# Mutations in a nanobody designed against the co-chaperone YbbN

The starting design is a 124-residue nanobody that sets all three of its CDR loops against a largely helical surface of the co-chaperone YbbN. Nothing here is measured: every structure and outcome comes from a computational prediction.

Target sequence: MQAYKNVLSDDPGNTEARLGLAQAELLQRVQDADPQRVRVEAAEKPGDAQAQIAAADLDLVGGHVDDAFGRLIQTVQRTAGDDRDAVRLRLLELFEVVGADDPRVTAARRALARALF

Starting nanobody: EVQLLESGGGEVQPGGSLRLSCAASGFNFRNYAMSWYRQAPGKQREWVSIINISGATKYAESVKGRFTISRDNAKNTLYLQMSSLRAEDTAVYYCARGLFDNIEAVDEDDKDYWGQGTLVTVKP

The predicted pose of the binder on its target:
């Protein structure tokens, strides 16, 4: 993780370093999380930005990419202000992890744009 | 309501400098990538520069080394410092808010809000 931050300090546009940092941060968040608690809170609190963000991280690490994207896009529609920004920014981070050329990312970008209006 | 308001345009001599500002309101400025575009008379609007949330920048080849994009999140303001101006830099300059944070996202379709523009004229 620190090696990627060092590269980005000198070259903020470095694509490989941005991807590596996003992947490392995602794995750290999932390692620190209690999966059962995260999933229970997301189910009980569909409008809670942080609960949905944590559940989307788990979905993505588990290989459920469309579920992660759908969850956060739906959450964008249910939130506003700072909460909506937080959901949008996490979704953008997850697009980096999956890769800009992935058809699921392309589809999710269009869905996000529609949800933000 | 999202608003972007450019200022700082004017007439300059070749080789001169200008600093453009874009005052942003109605959204959390620090959470968005921001771009400058320009449109010369009779030409298509073209991308000039982008700065993302973390401060990473990219420039069109035609302005690289002469223009500097920057942002002040405390003032909700985007800047474009233009130096070594040439006649070909004459255009209306627009700021735009990006939906995405990738500095490679230079397509107009990735921008959801635009300012009204400020005119820069470099005299022959």
């Amino acid at each position: 993780m620190q090696a990627y931050k060092n590269v980005l300090s000198d070259d903020p546009g470095n694509t490989e370093a941005r991807l590596g940092l996003a992947q490392a941060e995602l794995l750290q968040r999932v390692q620190d999380a209690d999966p059962q608690r995260v999933r229970v809170e997301a189910a009980e609190k569909p409008g809670d930005a942080q609960a949905q963000i944590a559940a989307a991280d788990l979905d993505l690490v588990g290989g459920h990419v469309d579920d992660a994207f759908g969850r956060l896009i739906q959450t964008v529609q249910r939130t506003a202000g700072d909460d909506r920004d937080a959901v949008r920014l996490r979704l953008l981070e997850l697009f980096e992890v999956v890769g800009a050329d992935d058809p699921r990312v392309t589809a999710a970008r269009r869905a996000l744009a529609r949800a933000l209006f | 309501e999202v608003q972007l308001l450019e200022s700082g345009g004017g007439e300059v001599q070749p080789g001169g400098s200008l600093r453009l500002s874009c005052a942003a309101s109605g959204f959390n400025f620090r959470n968005y990538a921001m771009s400058w575009y320009r449109q010369a008379p009779g030409k298509q609007r073209e991308w000039v520069s982008i700065i993302n949330i973390s401060g990473a920048t990219k420039y069109a080849e035609s302005v690289k080394g002469r223009f500097t994009i920057s942002r002040d999140n405390a003032k909700n303001t985007l800047y474009l410092q233009m130096s070594s101006l040439r006649a070909e830099d004459t255009a209306v300059y627009y700021c735009a808010r990006g939906l995405f944070d990738n500095i490679e996202a230079v397509d107009e379709d990735d921008k959801d809000y635009w300012g009204q523009g400020t005119l820069v004229t470099v005299k022959p």

Residues are numbered sequentially along each chain, without an antibody numbering scheme. In CDR1, N28 hydrogen bonds to the target's D82 and D85. Binder N31 also hydrogen bonds to D85, rests against it and target L89, and makes a backbone hydrogen bond with target R88, on which binder Y32 leans. In CDR2, A56 meets the target's loop residue P12. In CDR3, L99 lies against target A113 and makes a backbone hydrogen bond with R88, F100 covers target L92 and R109, and D101 forms a salt bridge with target R18. Each round alters the working design, the best so far, and is judged against it.

1. What happens when L99S puts serine in place of a CDR3 leucine? The mutation is predicted to be deleterious and is not kept. Leucine offers a nonpolar surface to target A113, alongside the backbone bond to target R88, whereas the serine variant cannot be placed reliably on the target. A small polar side chain probably buries too little here to hold the loop down.

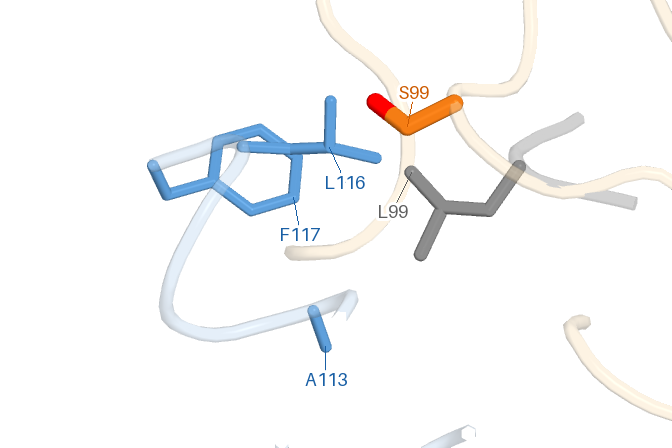
Binder mutation L99S near target A113, L116 and F117, with the old side chain in gray, the new one in orange and target residues in blue. Dashes in these pictures mark polar contacts in a single prediction; the text follows the consensus of the predictions, so the two can differ.

2. How does CDR2 respond to a negative charge, with A56D? The modelled interface deteriorates, so alanine stays. Its methyl group sits against the ring of target P12, and with aspartate no dependable arrangement of the complex emerges. A likely reason is that a carboxylate must shed water to approach proline, which offers neither a charge nor a hydrogen bond donor in return.

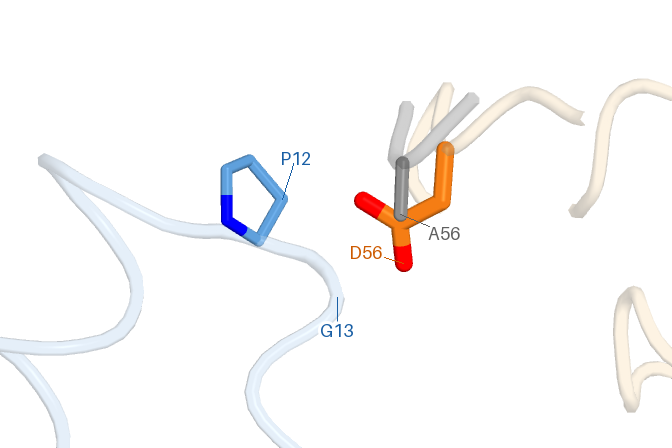
Binder mutation A56D beside target P12 and G13.

3. Does it matter if D101E lengthens a CDR3 acid by one carbon? It does: the predicted effect is deleterious, and aspartate remains. D101 pairs with target R18, but the glutamate variant has no trustworthy docked structure. Since the charge is unchanged, reach or loop geometry may be responsible, though there are no new contacts to confirm this.

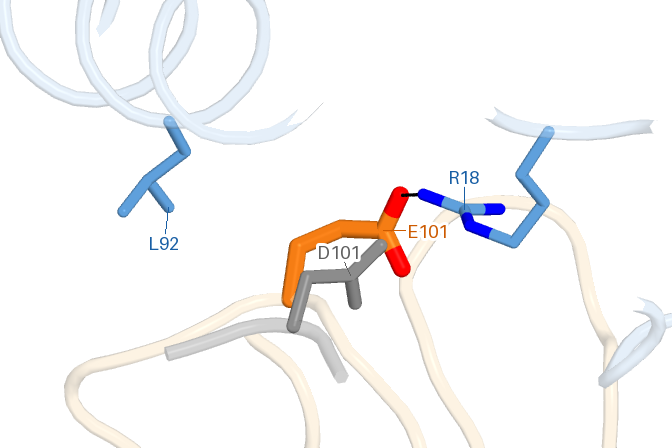
Binder mutation D101E with target R18 and L92.

4. What about L99I, which swaps the CDR3 leucine for its isomer? The modelled interface improves greatly, and I99 enters the working design. The backbone bond to target R88 and the contact with target A113 survive, while the side chain now also meets target L116 and F117. Isoleucine branches closer to the backbone, and that shape appears to fit this hydrophobic patch more fully. Side chains of equal size need not be interchangeable.

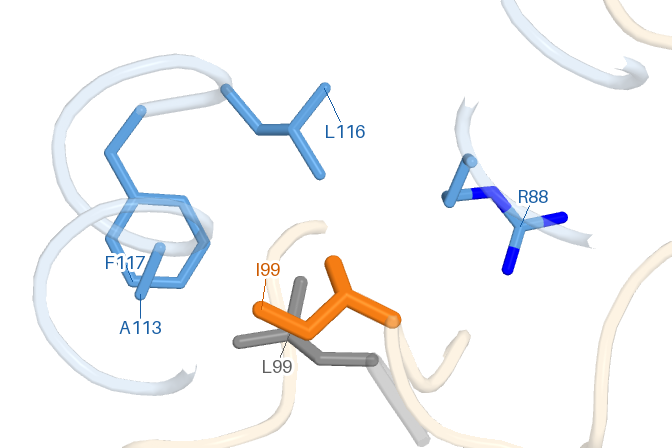
Binder mutation L99I among target R88, A113, L116 and F117.

5. What does G98N do by giving the neighboring CDR3 position a side chain? It is predicted to be deleterious, and glycine is retained. G98 only grazes target R88, while asparagine finds no lasting partner, and binder Y32 loses the packing it now has against target D85. Glycine may supply room or a backbone conformation that helps nearby residues settle.

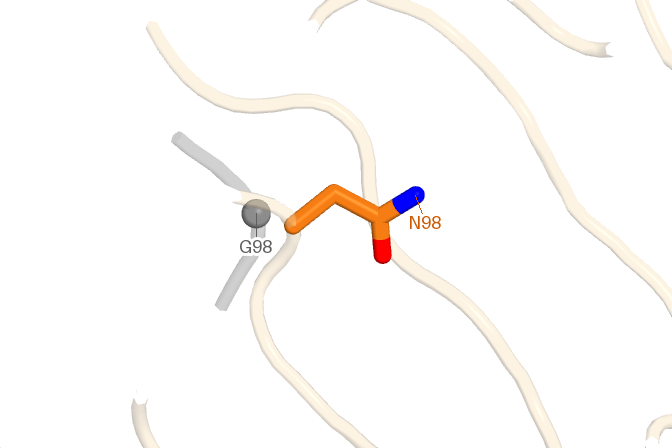
Binder mutation G98N, with no target residue near enough to draw.

6. And if N102D turns a CDR3 amide into an acid? This is predicted to be beneficial and is carried forward. Asparagine has no consistent contact with the target, but aspartate forms a salt bridge with target R109. The two side chains are nearly the same shape, so the gain most plausibly comes from charge complementarity.

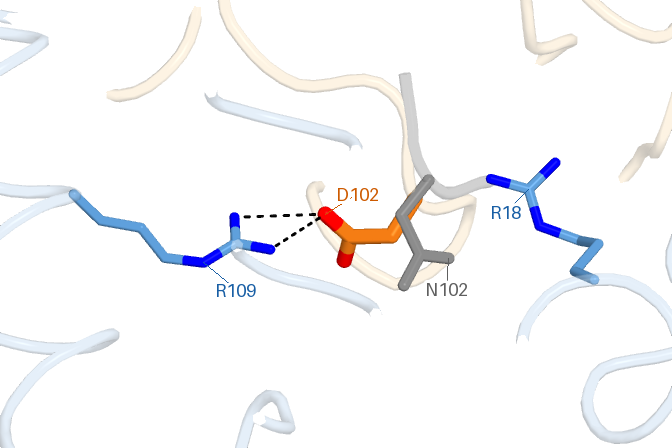
Binder mutation N102D with target R18 and R109.

7. What follows when A56G removes a methyl group from CDR2? The prediction is essentially neutral, and the working design keeps alanine. Its packing against target P12 gives way to a faint brush with P12 and G13. Taken with round 2, this suggests that the methyl contributes little, and that aspartate's trouble lies in the charge or bulk it adds.

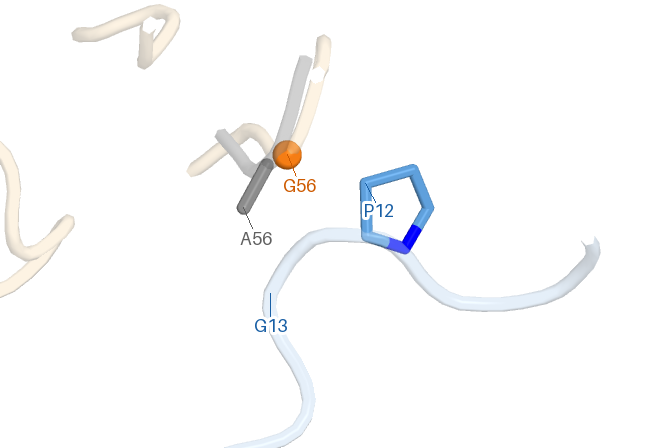
Binder mutation A56G beside target P12 and G13.

8. How does a long, positive side chain fare in CDR2, with S54R? The modelled interface improves, and R54 is adopted. Serine only skims target P12 and R18, whereas arginine lies against R18 despite their like charges. Binder I53 also gains contact with target L89, while binder D101 loses its salt bridge to R18. Arginines can stack their flat ends together, so added packing may outweigh the electrostatic cost, but the contacts do not settle the matter.

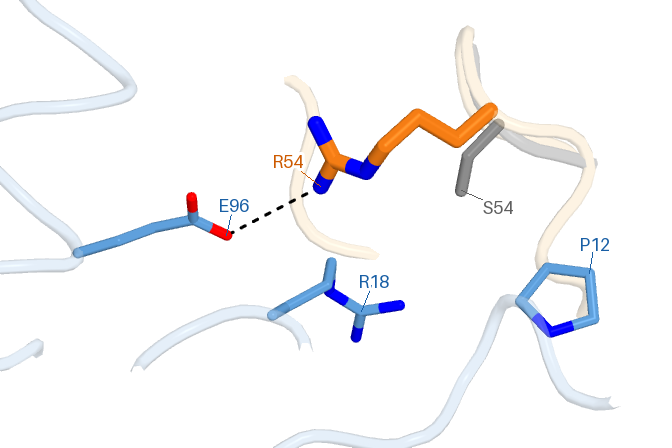
Binder mutation S54R with target P12, R18 and E96.

9. What comes of introducing two charges together, Y32K in CDR1 and I99D in CDR3? The pair is predicted to be strongly deleterious and is dropped. In the working design, Y32 hydrogen bonds to target D85 and lies against D85 and R88, while I99 fills the hydrophobic patch. The variant has no credible placement on the target. Burying an acid in that patch is probably costly, but this round cannot divide the blame.

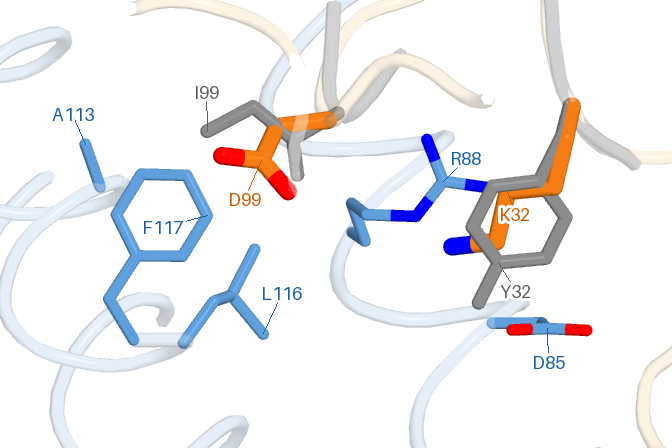
Binder mutations Y32K and I99D, overlaid on the earlier design's pose, with target D85, R88, A113, L116 and F117.

10. What does the amide-to-acid swap do in CDR1, as N31D? The modelled interface deteriorates sharply, so asparagine stays. The backbone bond to target R88 and contact with target L89 persist, but the hydrogen bond to target D85 gives way to two negative charges side by side. Binder I53, R54 and F100 also lose their packing against target L89, R18 and L112, respectively. The same chemistry as in round 6 now faces an acid, and repulsion plausibly unsettles the wider interface.

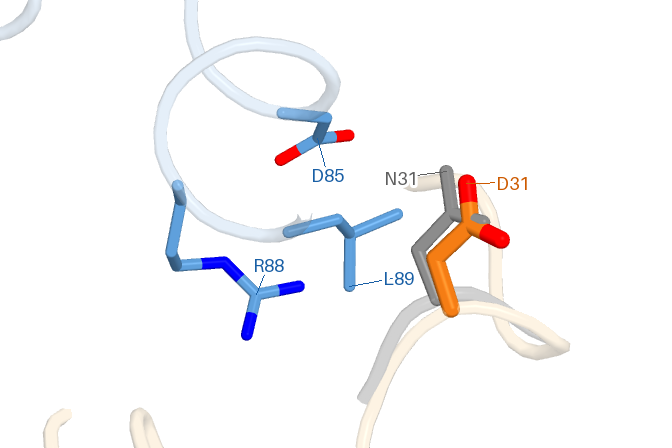
Binder mutation N31D with target D85, R88 and L89.

11. Suppose glycine goes into both CDR1 and CDR2, with N31G and A56G? The predicted result is strongly deleterious, and neither is kept. G31 retains the backbone bond to target R88 but loses the interactions with target D85 and L89, while G56 scarcely reaches target P12 and G13. Binder I53 comes away from L89, and binder F100 from target L112. Because A56G alone is neutral in an earlier background, losing the asparagine is the likelier cause.

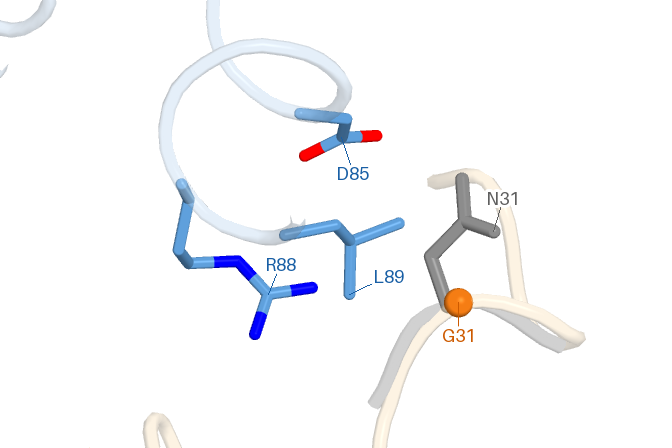
Binder mutation N31G with target D85, R88 and L89.

12. Can glutamine stand in for the CDR1 tyrosine, with Y32Q? The modelled interface deteriorates markedly, and tyrosine remains. Its hydrogen bond to target D85 and packing against D85 and R88 dwindle to glancing contact, and a new contact between binder I99 and target L112 does not compensate. Glutamine can donate hydrogen bonds, but it seems to lack the reach and broad, rigid surface of the ring.

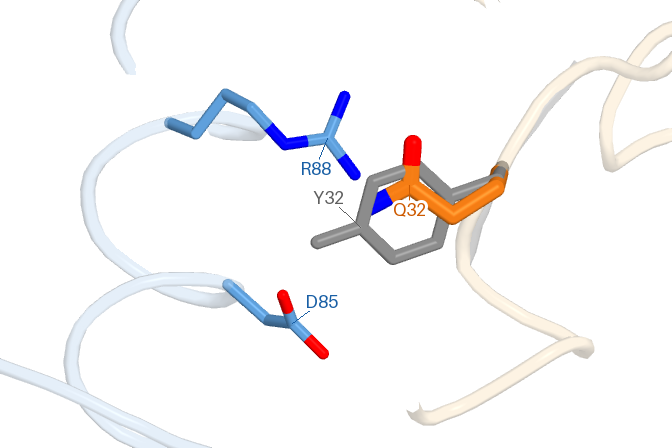
Binder mutation Y32Q beside target D85 and R88.

13. What is the effect of pairing F100G with K111I in CDR3? Together they are predicted to be highly deleterious, leaving the working design unchanged. Phenylalanine spans target L92, R109 and L112, whereas glycine hardly reaches the first two. Binder position 111 loses its slight touch on target F117, and binder Y32, I53 and I99 lose packing against target D85, L89 and F117, respectively. Removing the ring is the natural suspect, although neither mutation is tested alone.

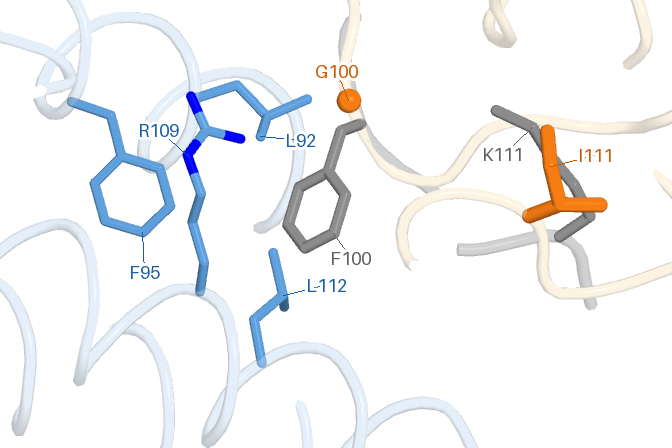
Binder mutations F100G and K111I with target L92, F95, R109 and L112.

14. How does an acid compare with the CDR1 tyrosine, in Y32E? The modelled interface deteriorates severely, and the mutation is set aside. Glutamate gains a salt bridge with target R88, but it sits close to the negative target D85 and gives up tyrosine's hydrogen bond and packing. As uncharged glutamine also fares badly, the missing ring probably matters beyond any repulsion.

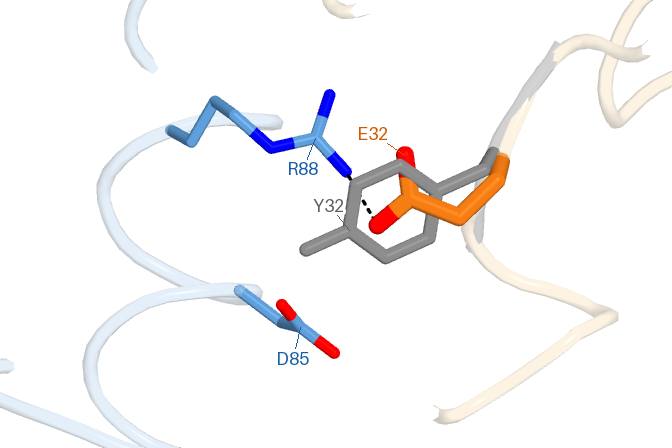
Binder mutation Y32E beside target D85 and R88.

15. What happens when K111I is instead combined with A105N, also in CDR3? The combination is predicted to be beneficial, and both join the working design. Before and after, binder position 105 only brushes target R109 and position 111 only brushes target F117, while binder I53 loses its packing against target L89. These contacts do not explain the gain, and neither mutation can be credited separately. The result does add to the suspicion on F100G in round 13.

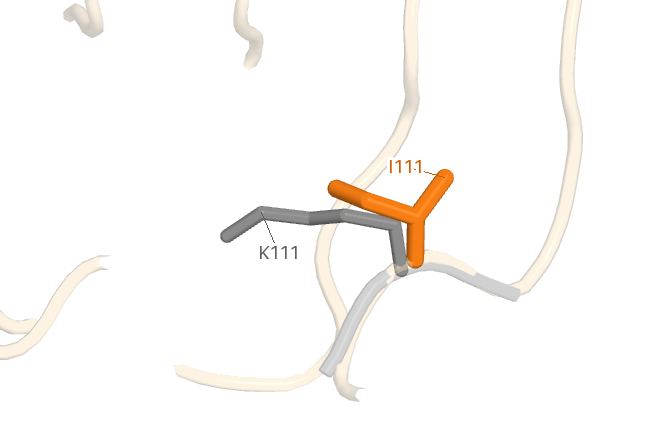
Binder mutation K111I, with no target residue within drawing distance.

The best design overall carries S54R, L99I, N102D, A105N and K111I. Its interface is modelled with confidence and is predicted to be far better than that of the start.

Final nanobody: EVQLLESGGGEVQPGGSLRLSCAASGFNFRNYAMSWYRQAPGKQREWVSIINIRGATKYAESVKGRFTISRDNAKNTLYLQMSSLRAEDTAVYYCARGIFDDIENVDEDDIDYWGQGTLVTVKP

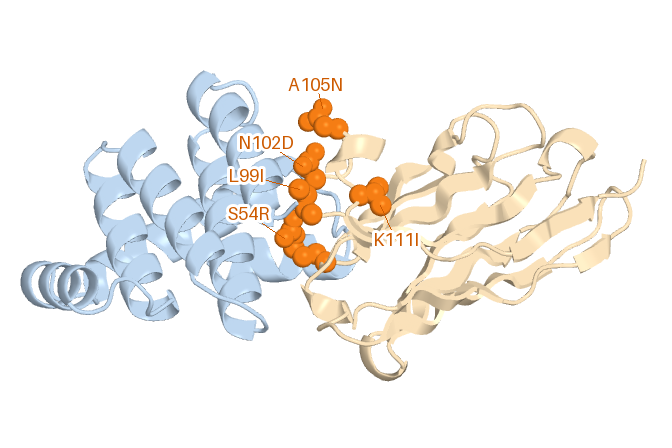
The whole final complex, with the target in pale blue, the binder in pale orange and side chains that differ from the start as orange spheres.

What, then, does this target want from a binder? The predictions favor a hydrophobic center in CDR3: isoleucine at 99 against target A113, L116 and F117, and probably a large ring at 100 over target L92, R109 and L112. In CDR1 they favor uncharged hydrogen bonding partners for target D85, with asparagine at 31 and tyrosine at 32, whose ring also rests on target R88. Around these, they favor aspartate at 102 opposite target R109, arginine at 54 against target R18, glycine at 98, aspartate over glutamate at 101, and a small uncharged residue at 56. Binder N105 and I111 are favored as a pair, for no evident reason.

The predictions disfavor acids facing target D85 or P12, a small polar residue at binder position 99, and trimming the side chains that carry the interface. A new salt bridge is favored where it adds to existing packing, as at binder position 102, and disfavored where it comes at the price of that packing and a nearby like charge, as at 32.